Replacements in an antibody Fv directed at a Prochlorococcus DUF2555 domain-containing protein

Target sequence: MKFISENQISAELVNSFDEEMTIELAKRLEEDNYNTPFDGLKDWHLLRALAINRPELTTNYIHLLDQEPFDEN

Starting Fv: VH: EVHLVESGGGLVQPGRSLRLSCAASGFTFSRRFMHWVRQAPGKGLEWVSDINREGDYQGYADSVKGRFTVSRDNAKNSLYLQMNSLRGEDTAIYYCAKLLIIFGSGPSLGMDVWGQGTTVTVSS VL: DIQMTQSPILLSASVGDRVTITCRASQSISYYLNWYQQRTNGSPRLLIYAASSLYSGVPSRFSGSGSGTDFTLTINSLQPDDEADYYCQQFDDDTGYTFGAGTRLEIK

Structure prediction before any mutation:
């Protein structure tokens, strides 16, 4: 599958999220143990869509979007 | 200082094997996707392989699949490329590179740190 | 597979000139394109990511533009140290990473 942009994340998917699903998404992003970097970018886009459209779910996870992935060297 | 240093290149006959190493320093190696990219004499860059943070998922270019194996040892900050059944077309400078994942105004991927390369010559 | 076609293959210009190098993808890649510089006997260096974003530490005389299939790297006010080979590179979760064949920039 091609790299997913924000416009491929459906309103139906976003509206289907609950608090438990959001916790799992944030945990995957925090652990950052993805098989490919594309999988991490897909989750990032999903969390961003949630932050825009369902901000009540993402209050405690905004830091996962706003921090640039600097080399931590 | 961020450094990647490749080693293990040399002159080998077709059908033989070589193992390349890449020593990393100056960054958290275990948190980075790593890549091998090669460059044949007088030619451009060709992606060869990548490996995830834990080392349990690898990707390969079709030209090397089944012959090359990428691995890493996070305790030693080292990346490896085992090259079997070498062919003349594998002759190249082999670079290791660190992947930067860029978020913010537009998520993207970039190979931001490269080693100096190690030369592999496959010749009869 | 996605083919990346760079042009020109060879470019000769003078210090102070403005030059452009183009990269064309065989199908749309949105903005998922990087530019790299490689000086003689040197390793590649990331210049531009996401088609138009300047990587940290790269002089502002370098700029990138384009989306979809047609991309341009522009170098304003050429300096002697800009003599190098330049590569575009796309990324895609289906095909991995594909580099263009390169453009050699020679400074007169």
């Amino acid at each position: 599958m091609k790299f997913i942009s924000e416009n491929q994340i459906s309103a139906e998917l976003v509206n289907s999220f609950d608090e438990e699903m959001t916790i799992e998404l944030a945990k995957r992003l925090e652990e950052d143990n993805y098989n490919t970097p594309f999988d991490g970018l897909k989750d990032w886009h999903l969390l961003r869509a949630l932050a825009i459209n369902r901000p009540e779910l993402t209050t405690n996870y905004i830091h996962l979007l706003d921090q640039e992935p600097f080399d931590e060297n | 200082e961020v450094h990647l240093v490749e080693s293990g290149g040399g002159l080998v006959q077709p059908g033989r094997s070589l193992r390349l190493s890449c020593a990393a320093s100056g960054f958290t190696f275990s948190r980075r996707f790593m890549h091998w990219v090669r460059q044949a004499p007088g030619k451009g860059l060709e992606w060869v392989s990548d490996i995830n943070r834990e080392g349990d998922y690898q990707g390969y270019a079709d030209s090397v699949k089944g012959r090359f194996t990428v691995s890493r040892d996070n305790a030693k900050n080292s990346l490896y490329l085992q090259m079997n059944s070498l062919r003349g077309e594998d002759t190249a400078i082999y670079y290791c590179a660190k992947l930067l994942i860029i978020f913010g105004s537009g998520p993207s991927l970039g190979m931001d740190v490269w080693g100096q390369g190690t030369t592999v010559t496959v010749s009869s | 597979d996605i083919q990346m076609t760079q042009s020109p293959i060879l470019l000769s210009a003078s210090v102070g000139d403005r030059v452009t190098i183009t990269c064309r993808a065989s199908q749309s890649i949105s903005y998922y394109l990087n530019w790299y510089q490689q000086r003689t006997n040197g390793s590649p260096r990331l210049l531009i990511y996401a088609a138009s974003s300047l990587y940290s530490g790269v002089p502002s005389r370098f700029s990138g533009s384009g989306s979809g299939t047609d991309f341009t790297l522009t170098i304003n006010s050429l300096q002697p140290d800009d003599e190098a080979d330049y590569y575009c590179q796309q990324f895609d979760d289906d095909t991995g990473y594909t580099f263009g064949a390169g453009t050699r920039l020679e400074i007169k």

Heavy-chain (HC) and light-chain (LC) residues are numbered sequentially along each chain, and residues without a chain label belong to the target. The site comprises a loop from Asp32 to Thr36, a largely nonpolar helical surface including Pro37, Phe38, Leu41 and Trp44, and an acidic tail around Phe70 and Asp71. All structures and effects are computed, and none is measured by experiment. Each mutant is made from, and compared with, the best design so far, called the parent.

1. HC F27Q, HC R32F and LC D93Q replace, respectively, a ring against Asn73, an arginine bonded to Asp71 and the Phe70 backbone, and an aspartate that touches Met1 and Phe38 and pairs with Lys42. The mutant scores level with the parent, which stays. Both salt bridges disappear, while LC Gln93 still meets Phe38 and HC Arg31 gains Phe70. Either these bridges contribute little here or other changes offset their loss.

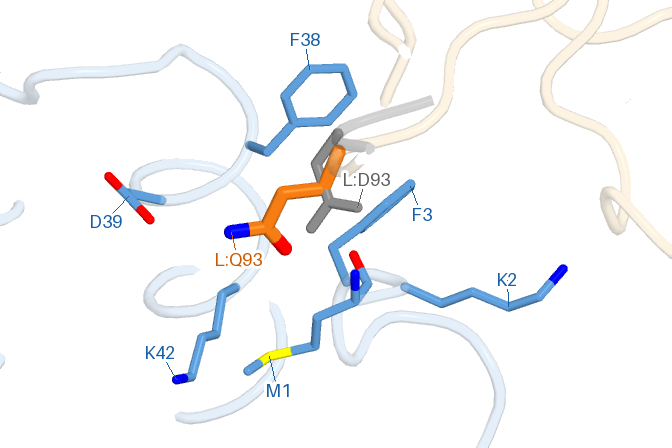
LC D93Q near Phe38 and Lys42, with the old side chain gray, the new one orange and target residues blue. Throughout, dashed lines are the polar contacts of just the one model drawn; the discussion ignores those that don't recur across predictions.

2. HC T28N and LC D92A alter marginal contacts, and HC F103E removes a ring lying against Leu41 and Trp44. The prediction is essentially unchanged, and the parent is kept. The Fv shifts, placing HC Glu103 against Phe70 but near the like charge of Glu68. New packing of LC Ala92 on Met1 and Phe3 may compensate.

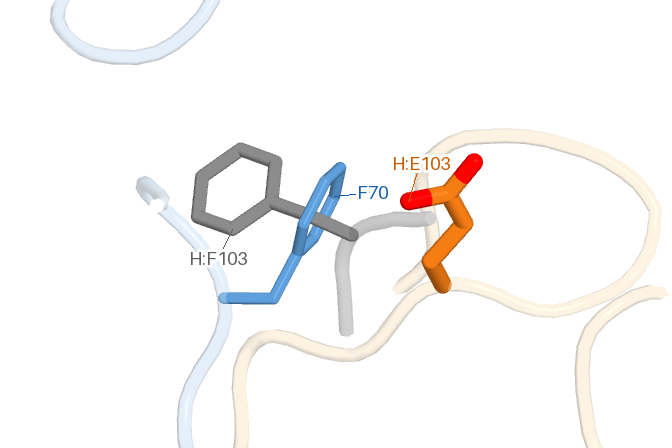
HC F103E and Phe70, with the old binder superimposed on the new pose.

3. HC F33Y, G104A and L109I change a ring covering Asn35, Thr36 and Pro37, a glycine grazing Trp44, and a leucine against Pro37, Phe38 and Leu41. The mutant ties with the parent and is not adopted. HC Tyr33 hydrogen-bonds to the backbone of Tyr34 and Thr36, and HC Ile109 keeps the leucine's partners. The new bonds may only repay the cost of removing water from the hydroxyl.

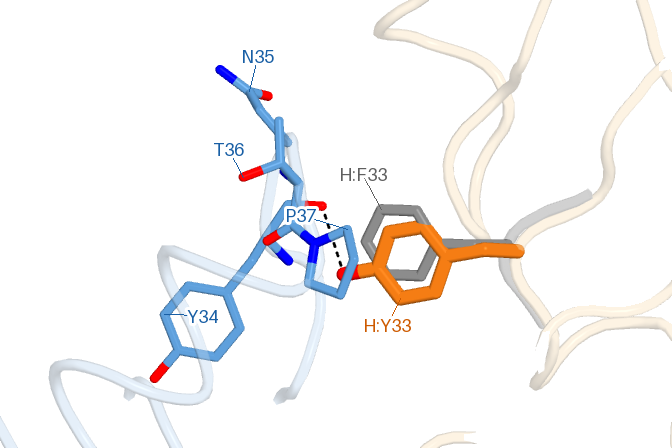
HC F33Y beside Tyr34, Asn35, Thr36 and Pro37.

4. HC I101S removes a side chain resting on Pro37 and Leu41, and LC Y97R replaces a ring at the edge of Pro37 and Phe38. The mutant is a poorer predicted binder. No reliable pose emerges, so new contacts cannot be assigned. Losing packing while bringing a positive charge toward this nonpolar patch is a possible cause.

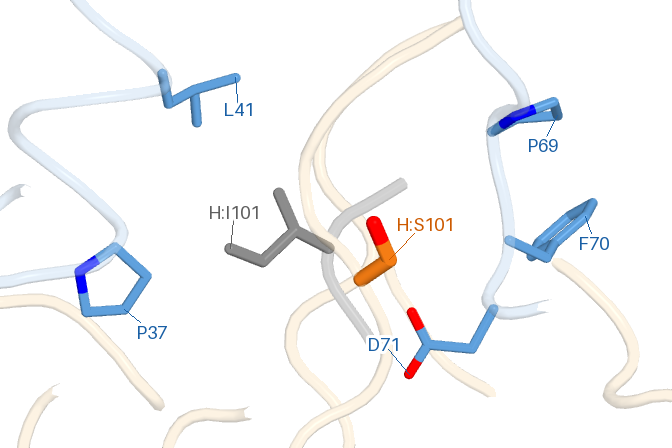
HC I101S with Pro37, Leu41 and Phe70.

5. HC F33Y, at the ring covering Asn35 to Pro37, is combined with HC L100Y, where leucine brushes Pro69 and Asp71, and LC F91M, where phenylalanine meets Phe38. The result is a predicted loss, with no dependable model of the complex. Since mutant 3 tolerates HC Tyr33, the other two replacements are the likelier causes.

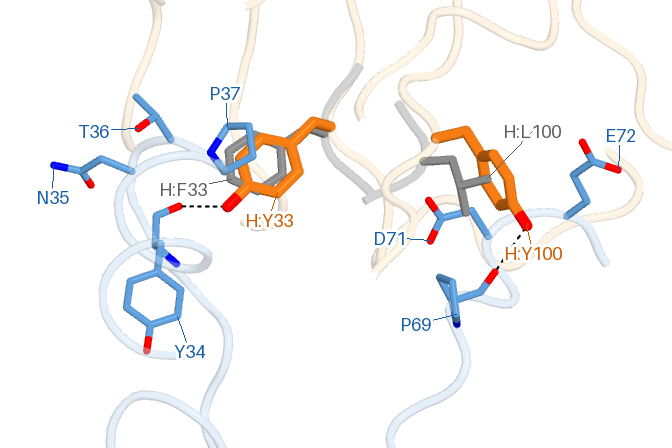
HC F33Y and L100Y with the Tyr34 to Pro37 segment, Pro69 and Asp71.

6. HC R32K alone replaces the arginine that pairs with Asp71 and hydrogen-bonds to the Phe70 backbone. This mutant is predicted to bind better and becomes the parent. HC Lys32 gives up the backbone bond but keeps the salt bridge and packs against Asp71, while HC Arg31 gains a bond to the Asp32 backbone. The slimmer cation may let this loop settle more favorably.

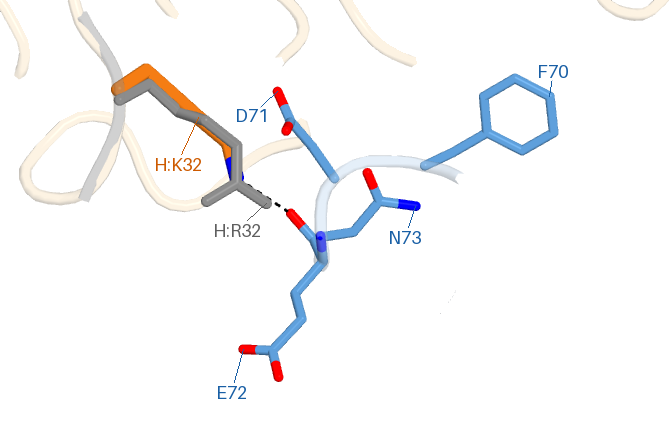
HC R32K near Phe70 and Asp71.

7. HC E54S shortens a glutamate lying against Asn33. The mutant scores about the same as the parent, which stays. HC Ser54 hydrogen-bonds to Asn33 through both backbone and side chain, but HC Arg31 loses its bond to Asp32 and HC Tyr57 leaves Thr36. These changes may cancel.

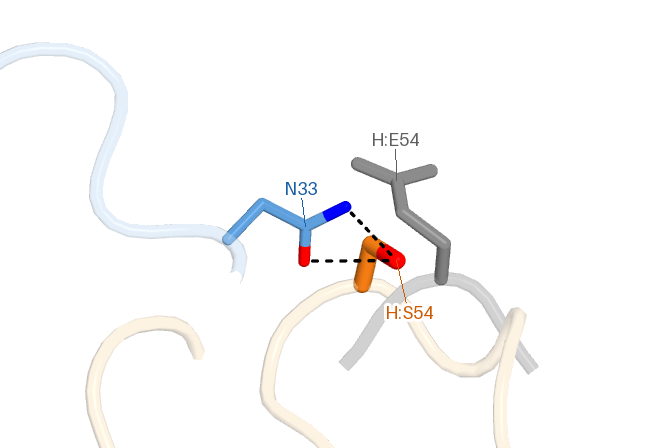
HC E54S beside Asn33.

8. HC E54S, at the Asn33 contact, is joined by HC R53K, where arginine bonds to the side chain and backbone of Asp32, and LC F91L, where the ring meets Phe3 and Phe38. The mutant comes out ahead in the prediction, and all three are carried forward. HC Lys53 keeps the salt bridge, and HC Ser54 and HC Asp56 bond to Asn33. LC Leu91 only skims Phe38, but LC Tyr32 and LC Tyr97 now pack there, perhaps using the freed space. The serine alone is neutral, so the gain probably needs at least one of its companions.

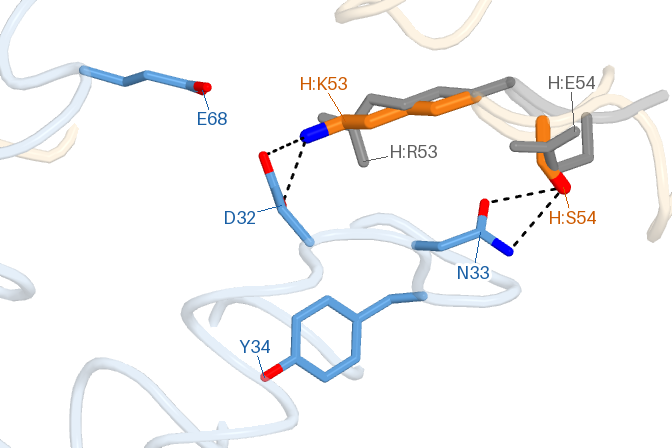
HC R53K and E54S with Asp32, Asn33 and Tyr34.

9. HC L99F and I101E change residues that both touch Pro37, the latter also Leu41, while LC D93E lengthens the acid that meets Phe38 and Lys42. The mutant scores above the parent and succeeds it. HC Phe99 and HC Glu101 both contact Pro37, LC Glu93 keeps the salt bridge, and LC Tyr32 and LC Leu91 gain Leu41 and Phe38, respectively. Aromatic rings pack well on proline, which may contribute, although no replacement is isolated.

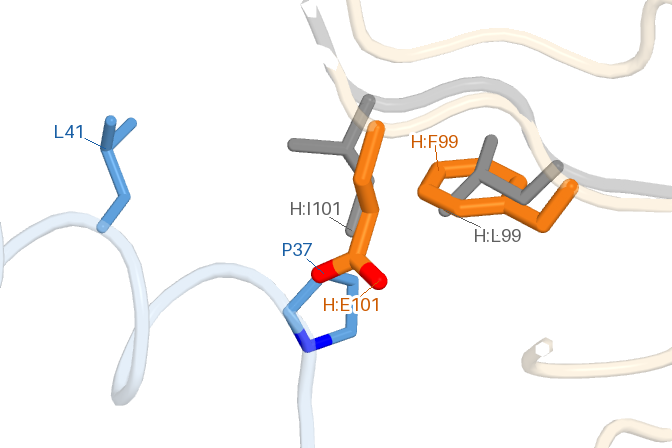
HC I101E and L99F near Pro37 and Leu41.

10. HC G26K and F27S alter residues with faint contact to Glu72, and HC I102L one with faint contact to Gln67. The mutant is predicted to bind worse. HC Leu102 gains Pro69 and Phe70, but HC Ser27 has no lasting partner and LC Glu93 nears the like charge of Asp39. The contacts explain little; the lost glycine and ring may help shape the first HC loop.

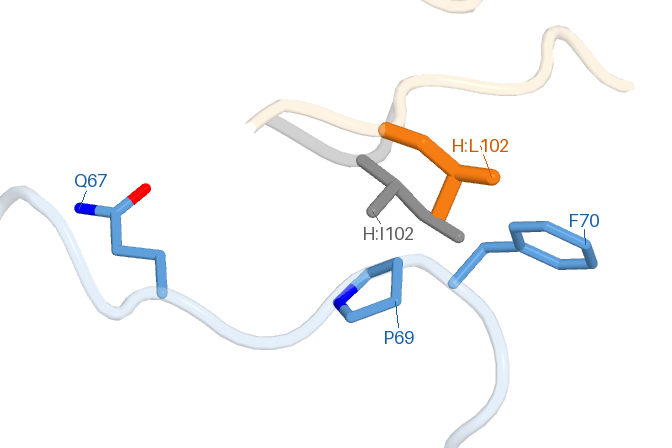
HC I102L with Gln67, Pro69 and Phe70.

11. HC F33G deletes the side chain covering Asn35, Thr36 and Pro37. The predicted loss is large. HC Gly33 makes no stable contact, and the Fv shifts. As the only replacement, it shows that this ring matters in the model, probably as a broad support for the turn leading into the target helix.

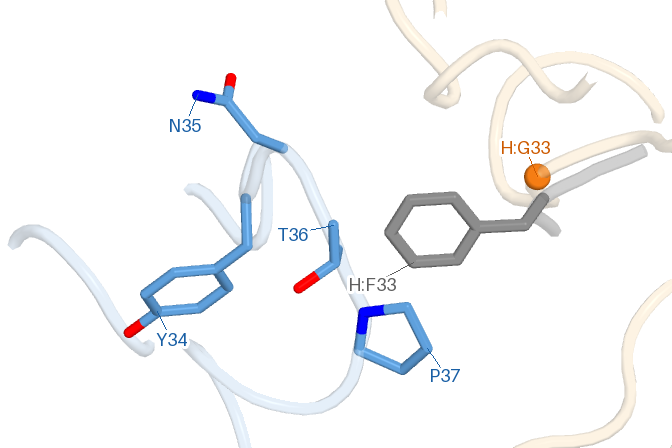
HC F33G with Asn35, Thr36 and Pro37.

12. HC K53Q neutralizes the partner of Asp32, and HC F99L restores leucine in place of the ring on Pro37. The mutant scores far below the parent. HC Gln53 hydrogen-bonds to Asp32 without a salt bridge and HC Leu99 still meets Pro37, but the pose moves and HC Asp56 loses Asn33. The missing charge, the smaller side chain or both may be responsible.

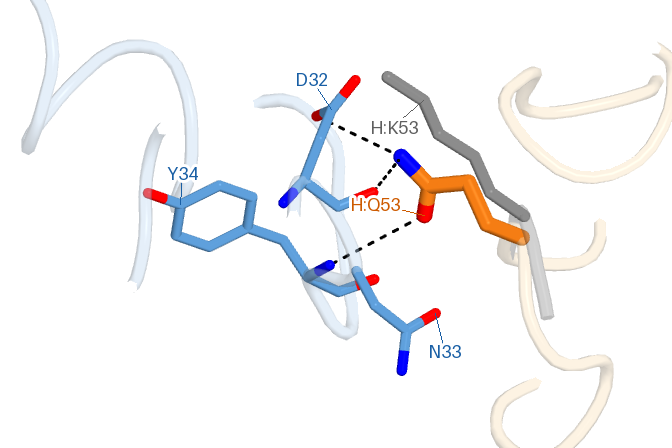
HC K53Q beside Asp32, Asn33 and Tyr34.

13. HC K32Y and S108T replace residues that have no persistent target contact in the present parent. The mutant is a better predicted binder and becomes the parent. HC Tyr32 hydrogen-bonds to the Phe70 backbone and HC Phe103 gains Gln67, although HC Glu101 leaves Pro37 and approaches the like charge of Asp32. HC Thr108 makes no steady contact, so the new bond is the more evident explanation, but the two are not tested separately.

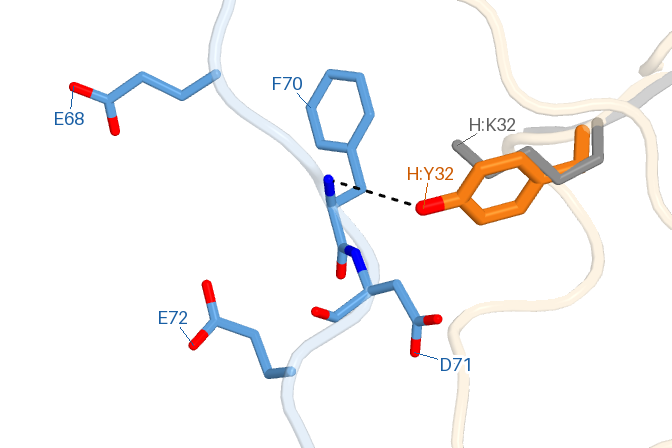
HC K32Y near Phe70 and Asp71.

14. HC F27Y, F99L and L109R change a ring grazing Asp71, the ring on Pro37, and a leucine lightly touching Pro37 and Phe38. The mutant comes out far behind in the prediction. The Fv shifts, HC Leu99 hardly reaches Pro37, HC Arg109 finds no partner, and HC Phe103 leaves Gly40 and Leu41. New polar bonds to Glu72 apparently cannot make up for poorer packing on the helix.

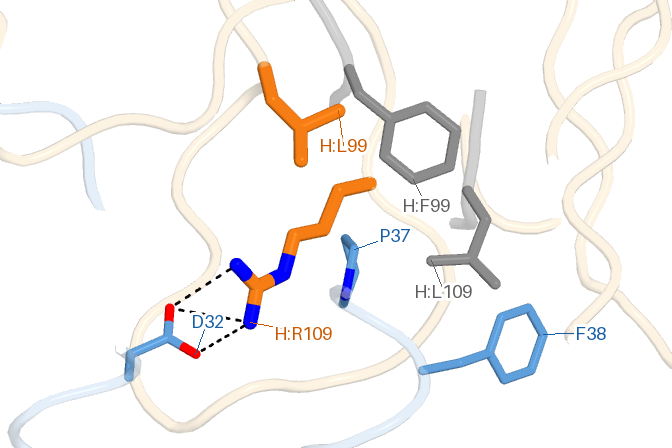
HC L109R and F99L with Asp32, Pro37 and Phe38.

15. HC Y32W replaces the tyrosine bonded to Phe70, LC E93M the glutamate meeting Phe38 and Lys42, and LC Y97T a ring bordering Pro37 and Phe38. The mutant scores below the parent. In a shifted pose, LC Met93 retains only Phe38, and HC Trp32 and LC Thr97 lack stable contacts. Losing the hydrogen bond and salt bridge together may account for this.

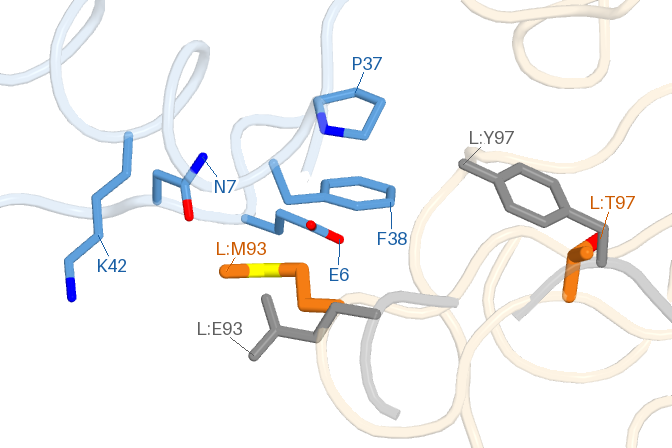
LC E93M and Y97T near Pro37, Phe38 and Lys42.

16. LC D92W enlarges a residue just reaching Phe38, and LC E93G deletes the side chain contacting Phe38 and Lys42. The mutant is a poorer predicted binder. LC Trp92 packs on Phe3, which seems insufficient to offset the packing and salt bridge lost with LC Gly93.

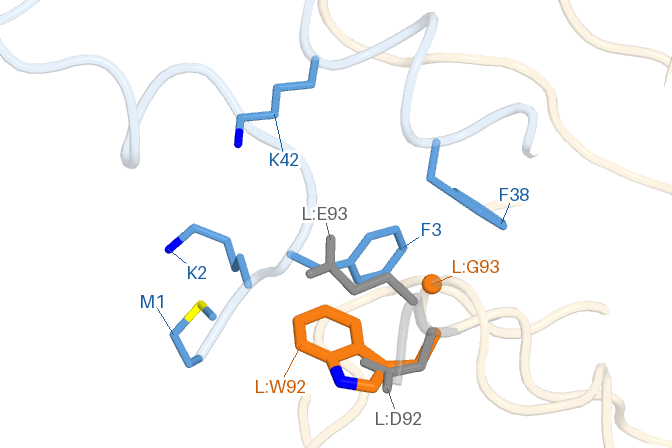
LC E93G and D92W with Phe3, Phe38 and Lys42.

17. HC F27M, HC Y57P and LC L91I replace residues that graze Asp71, lie on Asn35 and pack on Phe38, respectively. The mutant is predicted to bind much worse. LC Ile91 keeps Phe38, but the pose moves, HC Pro57 has no steady contact, and HC Asn52 loses Tyr34 and Asn35. Proline may distort the second HC loop as well as removing a ring.

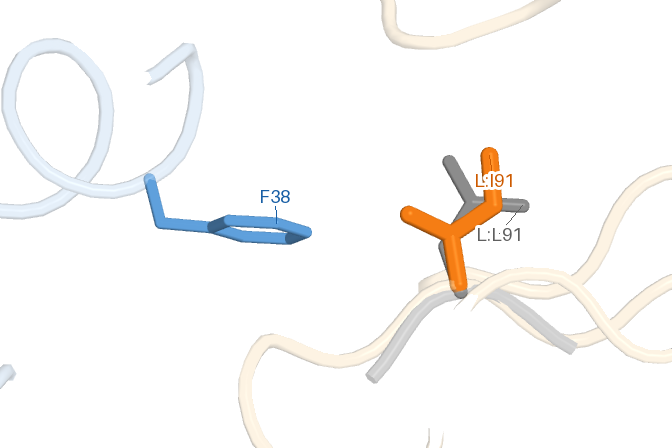
LC L91I and Phe38, with the old binder superimposed on the new pose.

The best design overall is mutant 13, which carries HC R32Y, R53K, E54S, L99F, I101E and S108T with LC F91L and D93E. It is predicted to bind far better than the starting Fv, and its interface is modelled with confidence.

Final Fv: VH: EVHLVESGGGLVQPGRSLRLSCAASGFTFSRYFMHWVRQAPGKGLEWVSDINKSGDYQGYADSVKGRFTVSRDNAKNSLYLQMNSLRGEDTAIYYCAKFLEIFGSGPTLGMDVWGQGTTVTVSS VL: DIQMTQSPILLSASVGDRVTITCRASQSISYYLNWYQQRTNGSPRLLIYAASSLYSGVPSRFSGSGSGTDFTLTINSLQPDDEADYYCQQLDEDTGYTFGAGTRLEIK

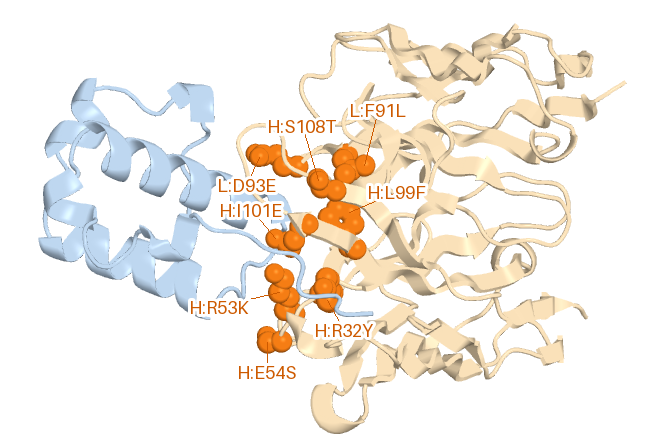
The final complex, with the target pale blue, the binder pale orange and side chains that differ from the start as orange spheres.

The predictions favor aromatic cover of Asn35 to Pro37, most clearly at HC 33, where phenylalanine or tyrosine serves. HC Phe99 on Pro37 and HC Tyr57 on Asn35 are also favored, though only from combined replacements. Along the rest of the helix, the best design places nonpolar side chains at HC 103 for Leu41 and Trp44 and at LC 91 for Phe38. Around this core, the predictions favor lysine at HC 53 for Asp32, small hydrogen-bonding residues at HC 52, 54 and 56 for Asn33, tyrosine at HC 32 for the Phe70 backbone, and an acid at LC 93 for Lys42, with HC Lys98 pairing with Asp71 as it does at the start.

The clearest predicted liability is glycine at HC 33. Leucine in place of HC Phe99, glutamine at HC 53, proline at HC 57, glycine at LC 93 and arginine beside Pro37 and Phe38 also warrant avoidance, although each is tested only alongside other replacements. Extra contacts at Phe3 or Glu72 do not rescue the mutants that gain them while losing packing on the helix or the loop before it.